The target is the tail terminator from Actinomycetes, possibly a single domain of it.

Target sequence: MTLTEEVANLLVSLDVGTYHADGTPGGTIYLTALPPRPDVALAVALYGGGSEASVLHPYDEPRVQVRTRGTAEDVRTGERLAQDAYDALHGLGMRTMPGGTWLQLAVGLQSGPAYMGRDDSGRHEWTVNVRIEVQRSTPNRTG

Starting minibinder sequence: MSKELREEFIRILEEKAEEVLEEAAQEPGFDYNAKAIKHVQFAAKEVSRFMRLAGPAGNKEVQEIAESVYMRMKERLAAL

Here is the predicted structure of the unmutated complex.
């Protein structure tokens, strides 16, 4: 399970949406990119811009972008989903993520959702950016 | 992890949780999330330290204790 997928499953466990690991239709949470359907959807992606990680401590601070989309006719649908993700993640910590990664703390990088405009179909898009503090052992970083 | 390490770890985390709760109780309109984050930032340092002291076999127990103390503190913060 990738870290991106772990975050998707974390959001499921926090009642933000549904993730279908086998790709069956009907889910609302997706990895990396928003699919053409459904209209109301959320995608989880890792992105750069953080500090260099320690080569000794099994600790990383990846930045996660949650991108949501709503219907073209109601700007609130994507905003509600983004707000749900922000509320679920900001301040979350001291728990094991789905997949075994220790989540120390998640911190929103801005206060609440940010509006990104309409896509080519007129659907409204929003983002939430979060820094997460995670620990997991690797071959070169243990303990 | 040894009984002595476990008891010391619990004591340290619970003492910080009580400090956070006392501060919140004395602040009209305290910021719940800010208090929770204050505890997590402290606890994170102690989790890292006690995982090193207990070794890999104790890691799950350290994590379970940290989560338990934090969740109980959050319940008490919400009740203020």
């Amino acid at each position: 399970m990738t870290l991106t997928e772990e975050v998707a499953n974390l959001l499921v466990s926090l009642d933000v949406g549904t993730y279908h690991a086998d790709g069956t239709p009907g889910g609302t949470i997706y990895l990396t990119a928003l699919p053409p359907r459904p209209d109301v959807a959320l995608a989880v992606a890792l992105y750069g811009g953080g500090s260099e990680a320690s080569v000794l401590h099994p600790y990383d601070e990846p930045r996660v972008q949650v991108r949501t989309r709503g219907t073209a006719e109601d700007v609130r649908t994507g905003e509600r989903l983004a707000q749900d993700a922000y509320d679920a993640l900001h301040g979350l910590g001291m728990r094991t993520m789905p997949g075994g990664t220790w989540l120390q703390l998640a911190v929103g990088l801005q206060s609440g959702p940010a509006y990104m405009g309409r896509d080519d179909s007129g659907r409204h898009e929003w983002t939430v950016n979060v820094r997460i503090e995670v620990q997991r052992s690797t071959p070169n970083r243990t303990g | 992890m040894s009984k002595e390490l476990r008891e010391e770890f619990i004591r340290i985390l619970e003492e910080k949780a009580e400090e956070v709760l006392e501060e919140a109780a004395q602040e009209p309109g305290f910021d719940y999330n800010a208090k929770a984050i204050k505890h997590v930032q402290f606890a994170a340092k102690e989790v890292s330290r006690f995982m090193r002291l207990a070794g890999p076999a104790g890691n799950k127990e350290v994590q379970e204790i940290a989560e338990s103390v934090y969740m109980r503190m959050k319940e008490r913060l919400a009740a203020l």

All structures and binding outcomes here are computed predictions, and none comes from an experiment.

## Round 1

Q: What does M51Q, in the binder's second helix, do to the starting design?

A: It is predicted to be beneficial. Met51 only grazes the target's Gln135, whereas Gln51 hydrogen-bonds to both Gln135 and His57 and rests against the latter. An amide probably suits these polar neighbours better than methionine does. This variant becomes the working design.

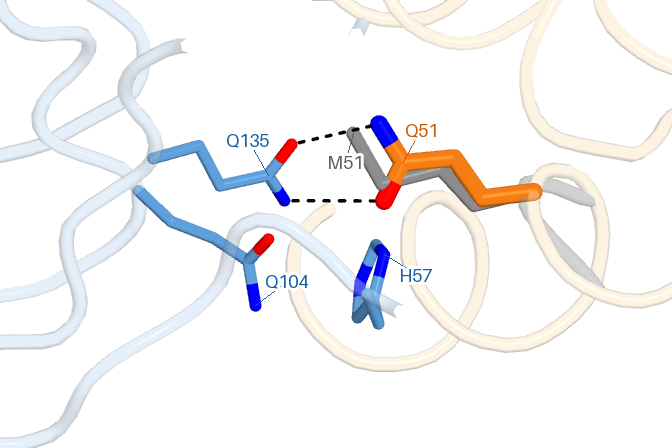
M51Q, with the old side chain in gray, the new in orange, and target His57, Gln104 and Gln135 in blue. Each close-up shows one of several predicted models, with close polar atoms joined by dashes; the description keeps to bonds found in a majority of the models.

## Round 2

Q: How do Q51T and P56Y, in the second and third helices, fare together?

A: The variant is less likely to bind, by the model, and is dropped. Thr51 touches target Trp102 but gives up glutamine's hydrogen bonds, perhaps being too short. Tyr56 loses proline's faint contact with target Thr142 and Gly143. The binder also shifts, trading contacts elsewhere, so the cause is uncertain.

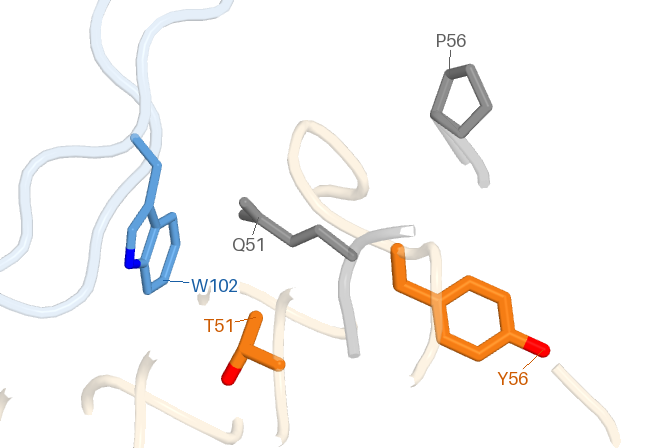
Q51T and P56Y, shown with target Trp102.

## Round 3

Q: What follows from A43R and A44E in the second helix?

A: The pair is predicted to be strongly deleterious and is discarded. Binder Ala43 lies against target Met94, while Ala44 touches Gln104 and hydrogen-bonds to it through the backbone. The variant cannot be placed reliably, possibly because long, charged side chains do not fit where methyl groups did.

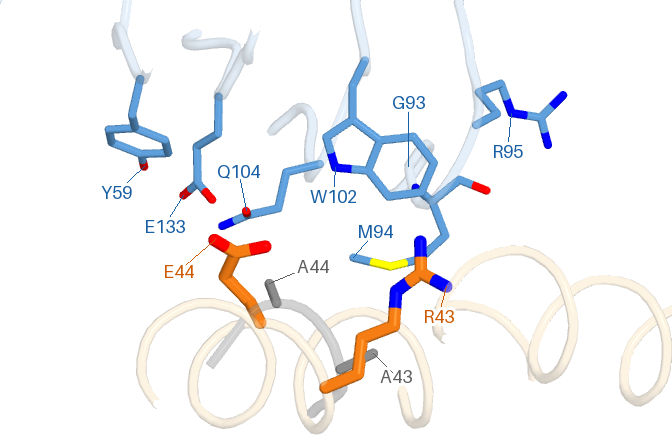
A43R and A44E near target Met94, Arg95, Trp102 and Gln104.

## Round 4

Q: How does the model judge Q51H in the second helix with Q63W and K74E in the third?

A: Binding becomes far less likely, and the working design stays. Binder Gln51 and Gln63 both hydrogen-bond to target Gln135, and the new rings may disrupt that arrangement. Replacing binder Lys74 removes a like charge near target Arg95, but with no dependable pose the separate effects are unknown.

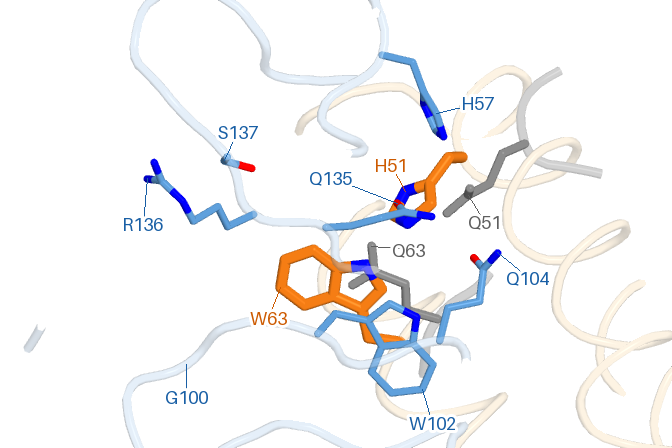
Q51H and Q63W near target His57, Trp102 and Gln135.

## Round 5

Q: What is the effect of E67T in the third helix?

A: This substitution is predicted to be beneficial and is kept. Glu67 leans on target Met94 and Arg95. Thr67 retains the Met94 contact and hydrogen-bonds to Trp102, while binder Val40 gains contact with target Gly93. These additions may explain the improvement in this setting.

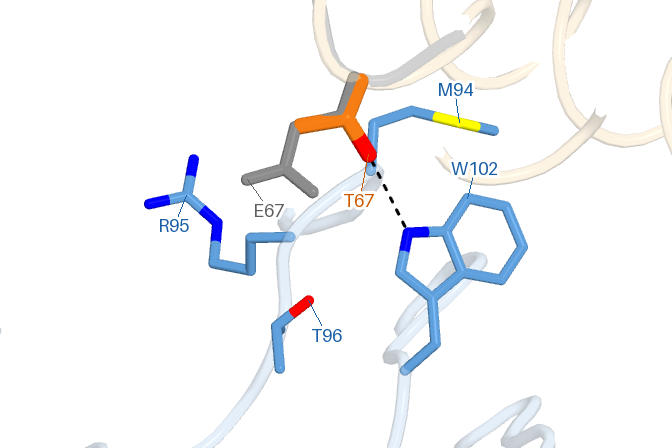
E67T beside target Met94, Arg95 and Trp102.

## Round 6

Q: What happens with H39Y and V40L in the second helix plus Q63K in the third?

A: By the model, the variant is more likely to bind, and all three carry forward. Leu40 keeps valine's contacts with target Gly93, Met94 and Leu105 and also reaches Gly91, plausibly covering this nonpolar patch more fully. Lys63 stays against target Trp102 but loses the hydrogen bond to Gln135. Neither residue at position 39 makes steady contact. Other contacts rearrange too, and no single substitution can take the credit.

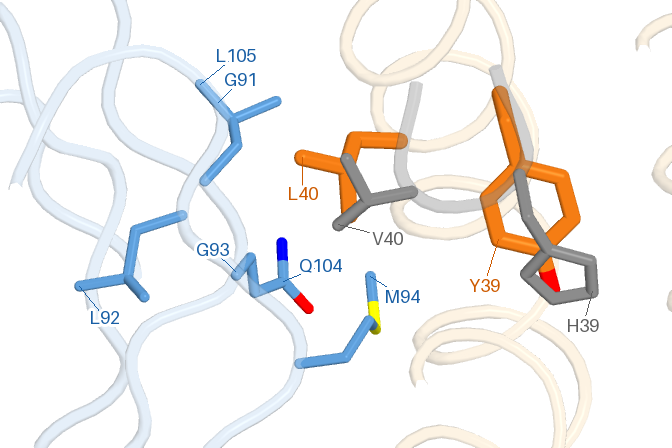
V40L and H39Y, with target Gly91, Gly93, Met94 and Leu105.

## Round 7

Q: What does K63V do on its own?

A: It is predicted to be strongly deleterious, so lysine stays. Binder Lys63 lies against target Trp102, and with valine the model finds no convincing pose. A short, branched side chain may be unable to follow the ring as lysine or glutamine can, and valine also favors helices less.

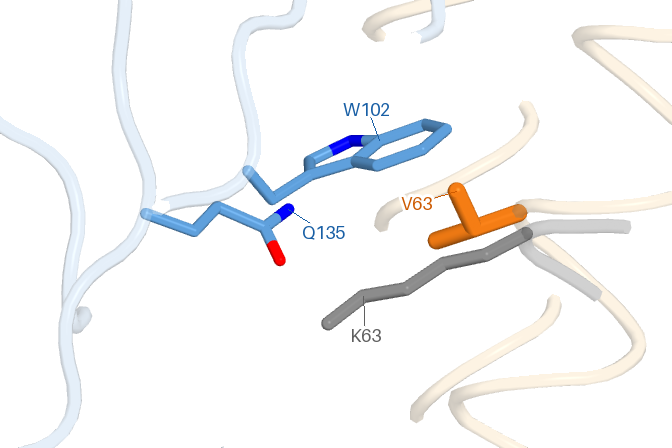
K63V beside target Trp102 and Gln135.

## Round 8

Q: How does the combination of L40E, K63V and T67D fare?

A: It is far less likely to bind, by the model, and is set aside without a reliable pose. Glu40 would bring charge to the nonpolar patch around target Met94 and Leu105, and Asp67 replaces a threonine now hydrogen-bonded to the Met94 backbone. K63V is very damaging alone, however, so little can be concluded about the acids.

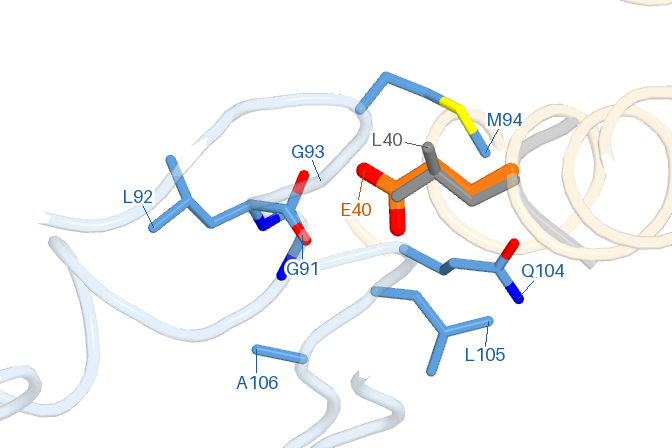
L40E near target Gly91, Gly93, Met94 and Leu105.

## Round 9

Q: What comes of I37V in the second helix?

A: The prediction is neutral, and the working design keeps isoleucine. Ile37 touches target His90, Gly91 and Val107, while the smaller valine reaches only Val107. The other contacts apparently contribute little here.

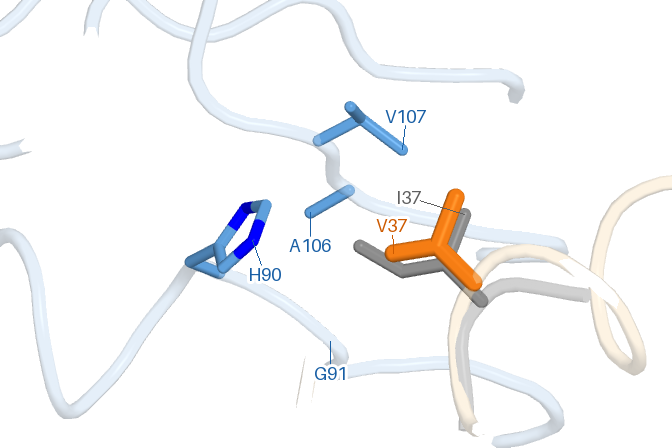
I37V beside target His90, Gly91 and Val107.

## Round 10

Q: What does Y70H change in the third helix?

A: It is predicted to be deleterious and is not adopted. Tyr70 hydrogen-bonds to the backbone of target Gly91 and covers Gly93 and Met94. His70 still touches Met94 but bonds to the Gly93 backbone instead, and contacts elsewhere reshuffle. Tyrosine's longer reach and broader ring probably fit this surface better.

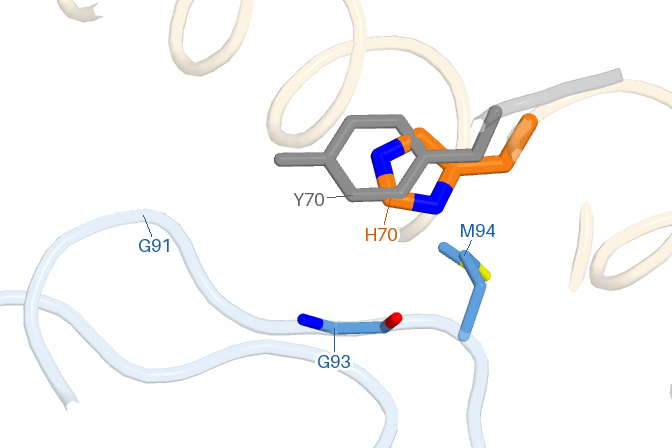
Y70H with target Gly91, Gly93 and Met94.

## Round 11

Q: What results from L40R in the second helix with A66L and M71W in the third?

A: The model rates binding as far less likely, and none is retained. Binder Leu40 covers the target's nonpolar patch, Ala66 sits against target Met94 and Trp102, and Met71 has no steady contact. Buried charge at 40 or crowding at 66 could explain why the variant has no trustworthy placement.

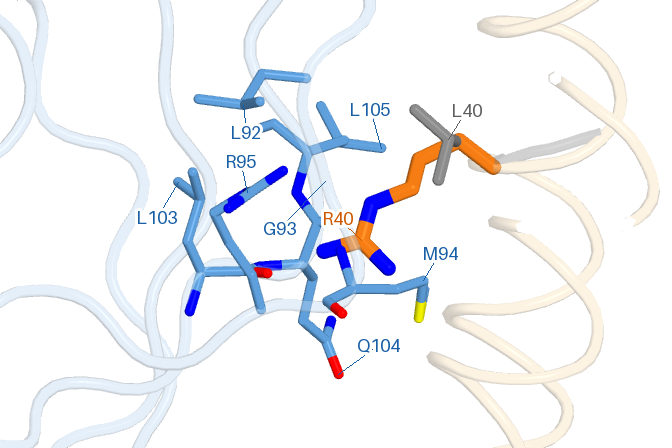
L40R near target Gly93, Met94 and Leu105.

## Round 12

Q: What is the outcome of A44L alone?

A: A strongly deleterious effect is predicted, so alanine remains. Binder Ala44 rests against target Gln104, and leucine leaves the pose uncertain. Together with round 3, this suggests too little room for a large side chain, charged or not.

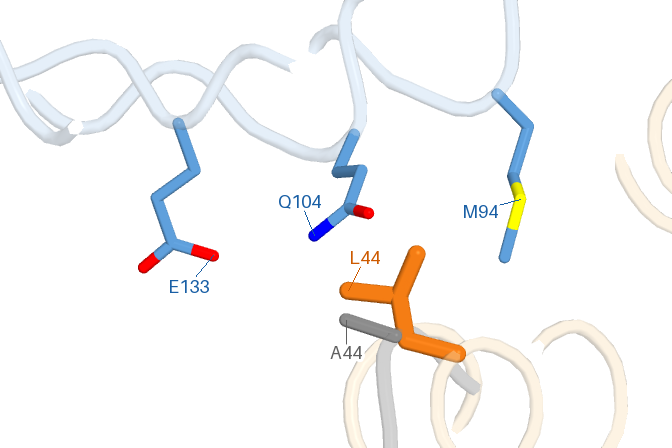
A44L beside target Met94, Gln104 and Glu133.

## Round 13

Q: How do N33A in the second helix and T67E and M71E in the third perform together?

A: They are predicted to be beneficial and enter the working design. Unlike the disengaged methionine, Glu71 forms a salt bridge with target Arg95. Ala33 only brushes target His90, which asparagine contacted more fully, and the restored Glu67 touches Met94 without threonine's backbone hydrogen bond. The charge pair is a plausible source of the gain, though it is not tested alone.

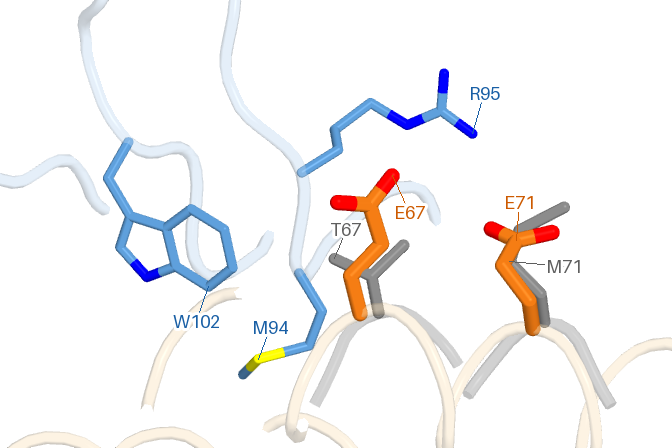
T67E and M71E with target Met94, Arg95 and Trp102.

## Round 14

Q: What about E7D in the first helix?

A: It is predicted to be neutral and is not carried forward. Neither Glu7 nor Asp7 has lasting contact with the target and the charge is unchanged, which fits the result.

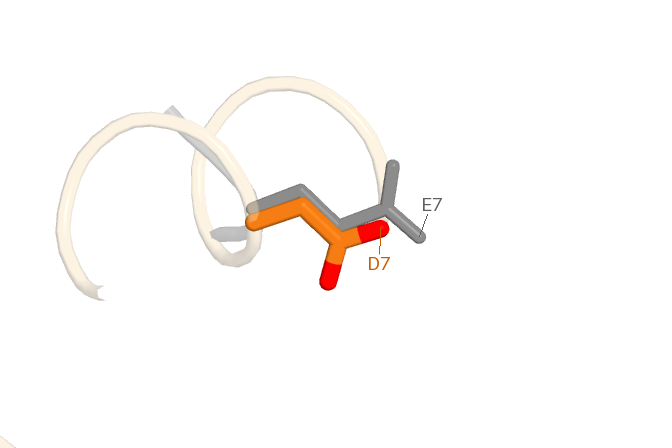
E7D, with no target residue close enough to draw.

## Round 15

Q: What do R52Q in the second helix and K63W and A66L in the third do together?

A: The variant is far less likely to bind, by the model, and is dropped. Binder Arg52 hydrogen-bonds to target His57, while Lys63 and Ala66 both touch target Trp102. No credible pose emerges. Added bulk around Trp102 may be responsible, as rounds 4 and 11 also allow, but replacing arginine could contribute.

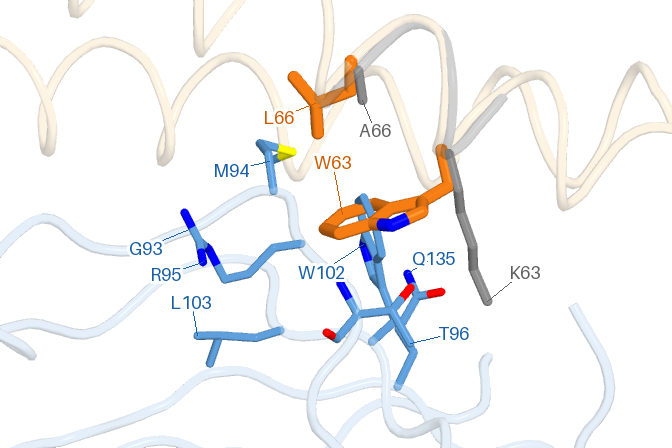
K63W and A66L near target Met94, Trp102 and Gln135.

## Round 16

Q: How does K63D fare?

A: The substitution is predicted to be strongly deleterious, and Lys63 is retained. Asp63 still touches target Trp102. Binder Ser48 gains a hydrogen bond to target His57, while binder Arg52 no longer lies against it. These modest changes do not explain so large a drop, although aspartate, like valine, is short and poorly suited to helices.

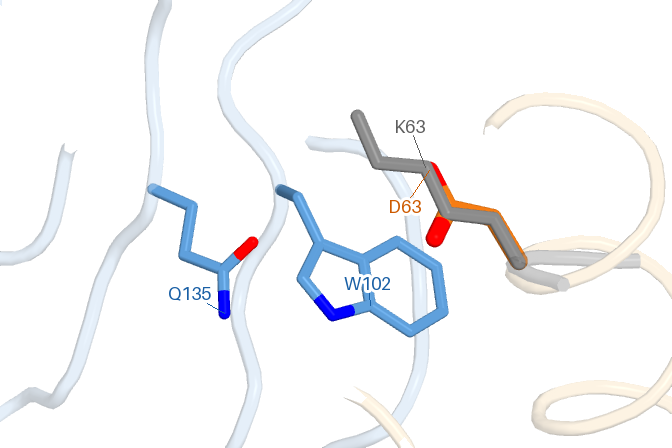
K63D beside target Trp102 and Gln135.

## Round 17

Q: What is the effect of Y32K in the second helix with V62I in the third?

A: Binding is more likely, by the model, and both are kept. Neither position steadily touches the target before or after, and binder Arg52 stops resting against target His57. The contacts offer no explanation for the gain.

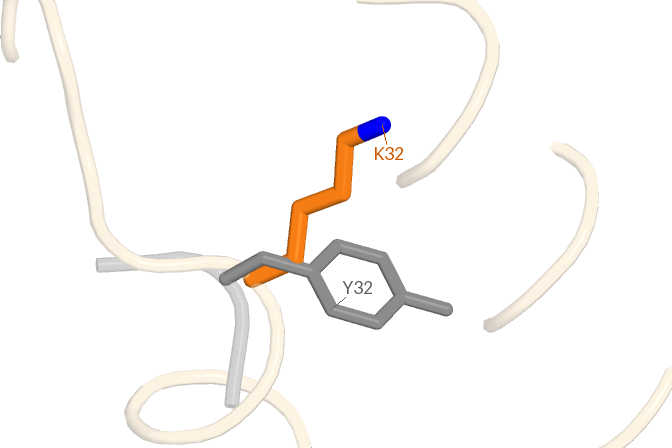
Y32K, with no target residue near enough to show.

## What the predictions favor

The round 17 design is the best overall, with a confidently modelled interface and far better predicted binding than the start. It carries Y32K, N33A, H39Y, V40L, M51Q, V62I, Q63K and M71E.

Final sequence: MSKELREEFIRILEEKAEEVLEEAAQEPGFDKAAKAIKYLQFAAKEVSRFQRLAGPAGNKEIKEIAESVYERMKERLAAL

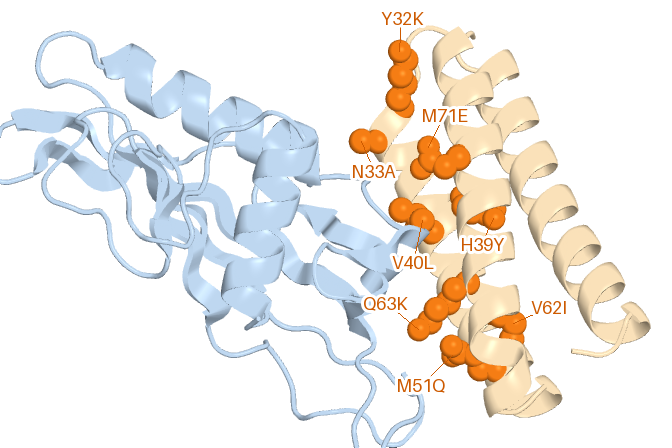
The final complex, with the target pale blue, the binder pale orange and side chains that differ from the start as orange spheres.

The predictions favor nonpolar cover over target Met94 and its neighbours Gly93 and Leu105, supplied by binder Leu40, Ala43, Val47 and Ala66. Binder position 70 prefers tyrosine, whose hydroxyl can reach the backbone of target Gly91. Position 37 accepts isoleucine or valine against target Val107.

Around this centre, they favor glutamine at binder position 51 to hydrogen-bond with target Gln135, and a long, flexible side chain such as lysine at 63 against target Trp102. An acid at 71 pairs with target Arg95, though its support comes from a combined change.

The clearest things to avoid are bulk at binder position 44, valine or aspartate at 63, and histidine at 70. Charge at 40 or 43, tryptophan at 63 and leucine at 66 also look unfavorable, but each is seen only alongside other substitutions.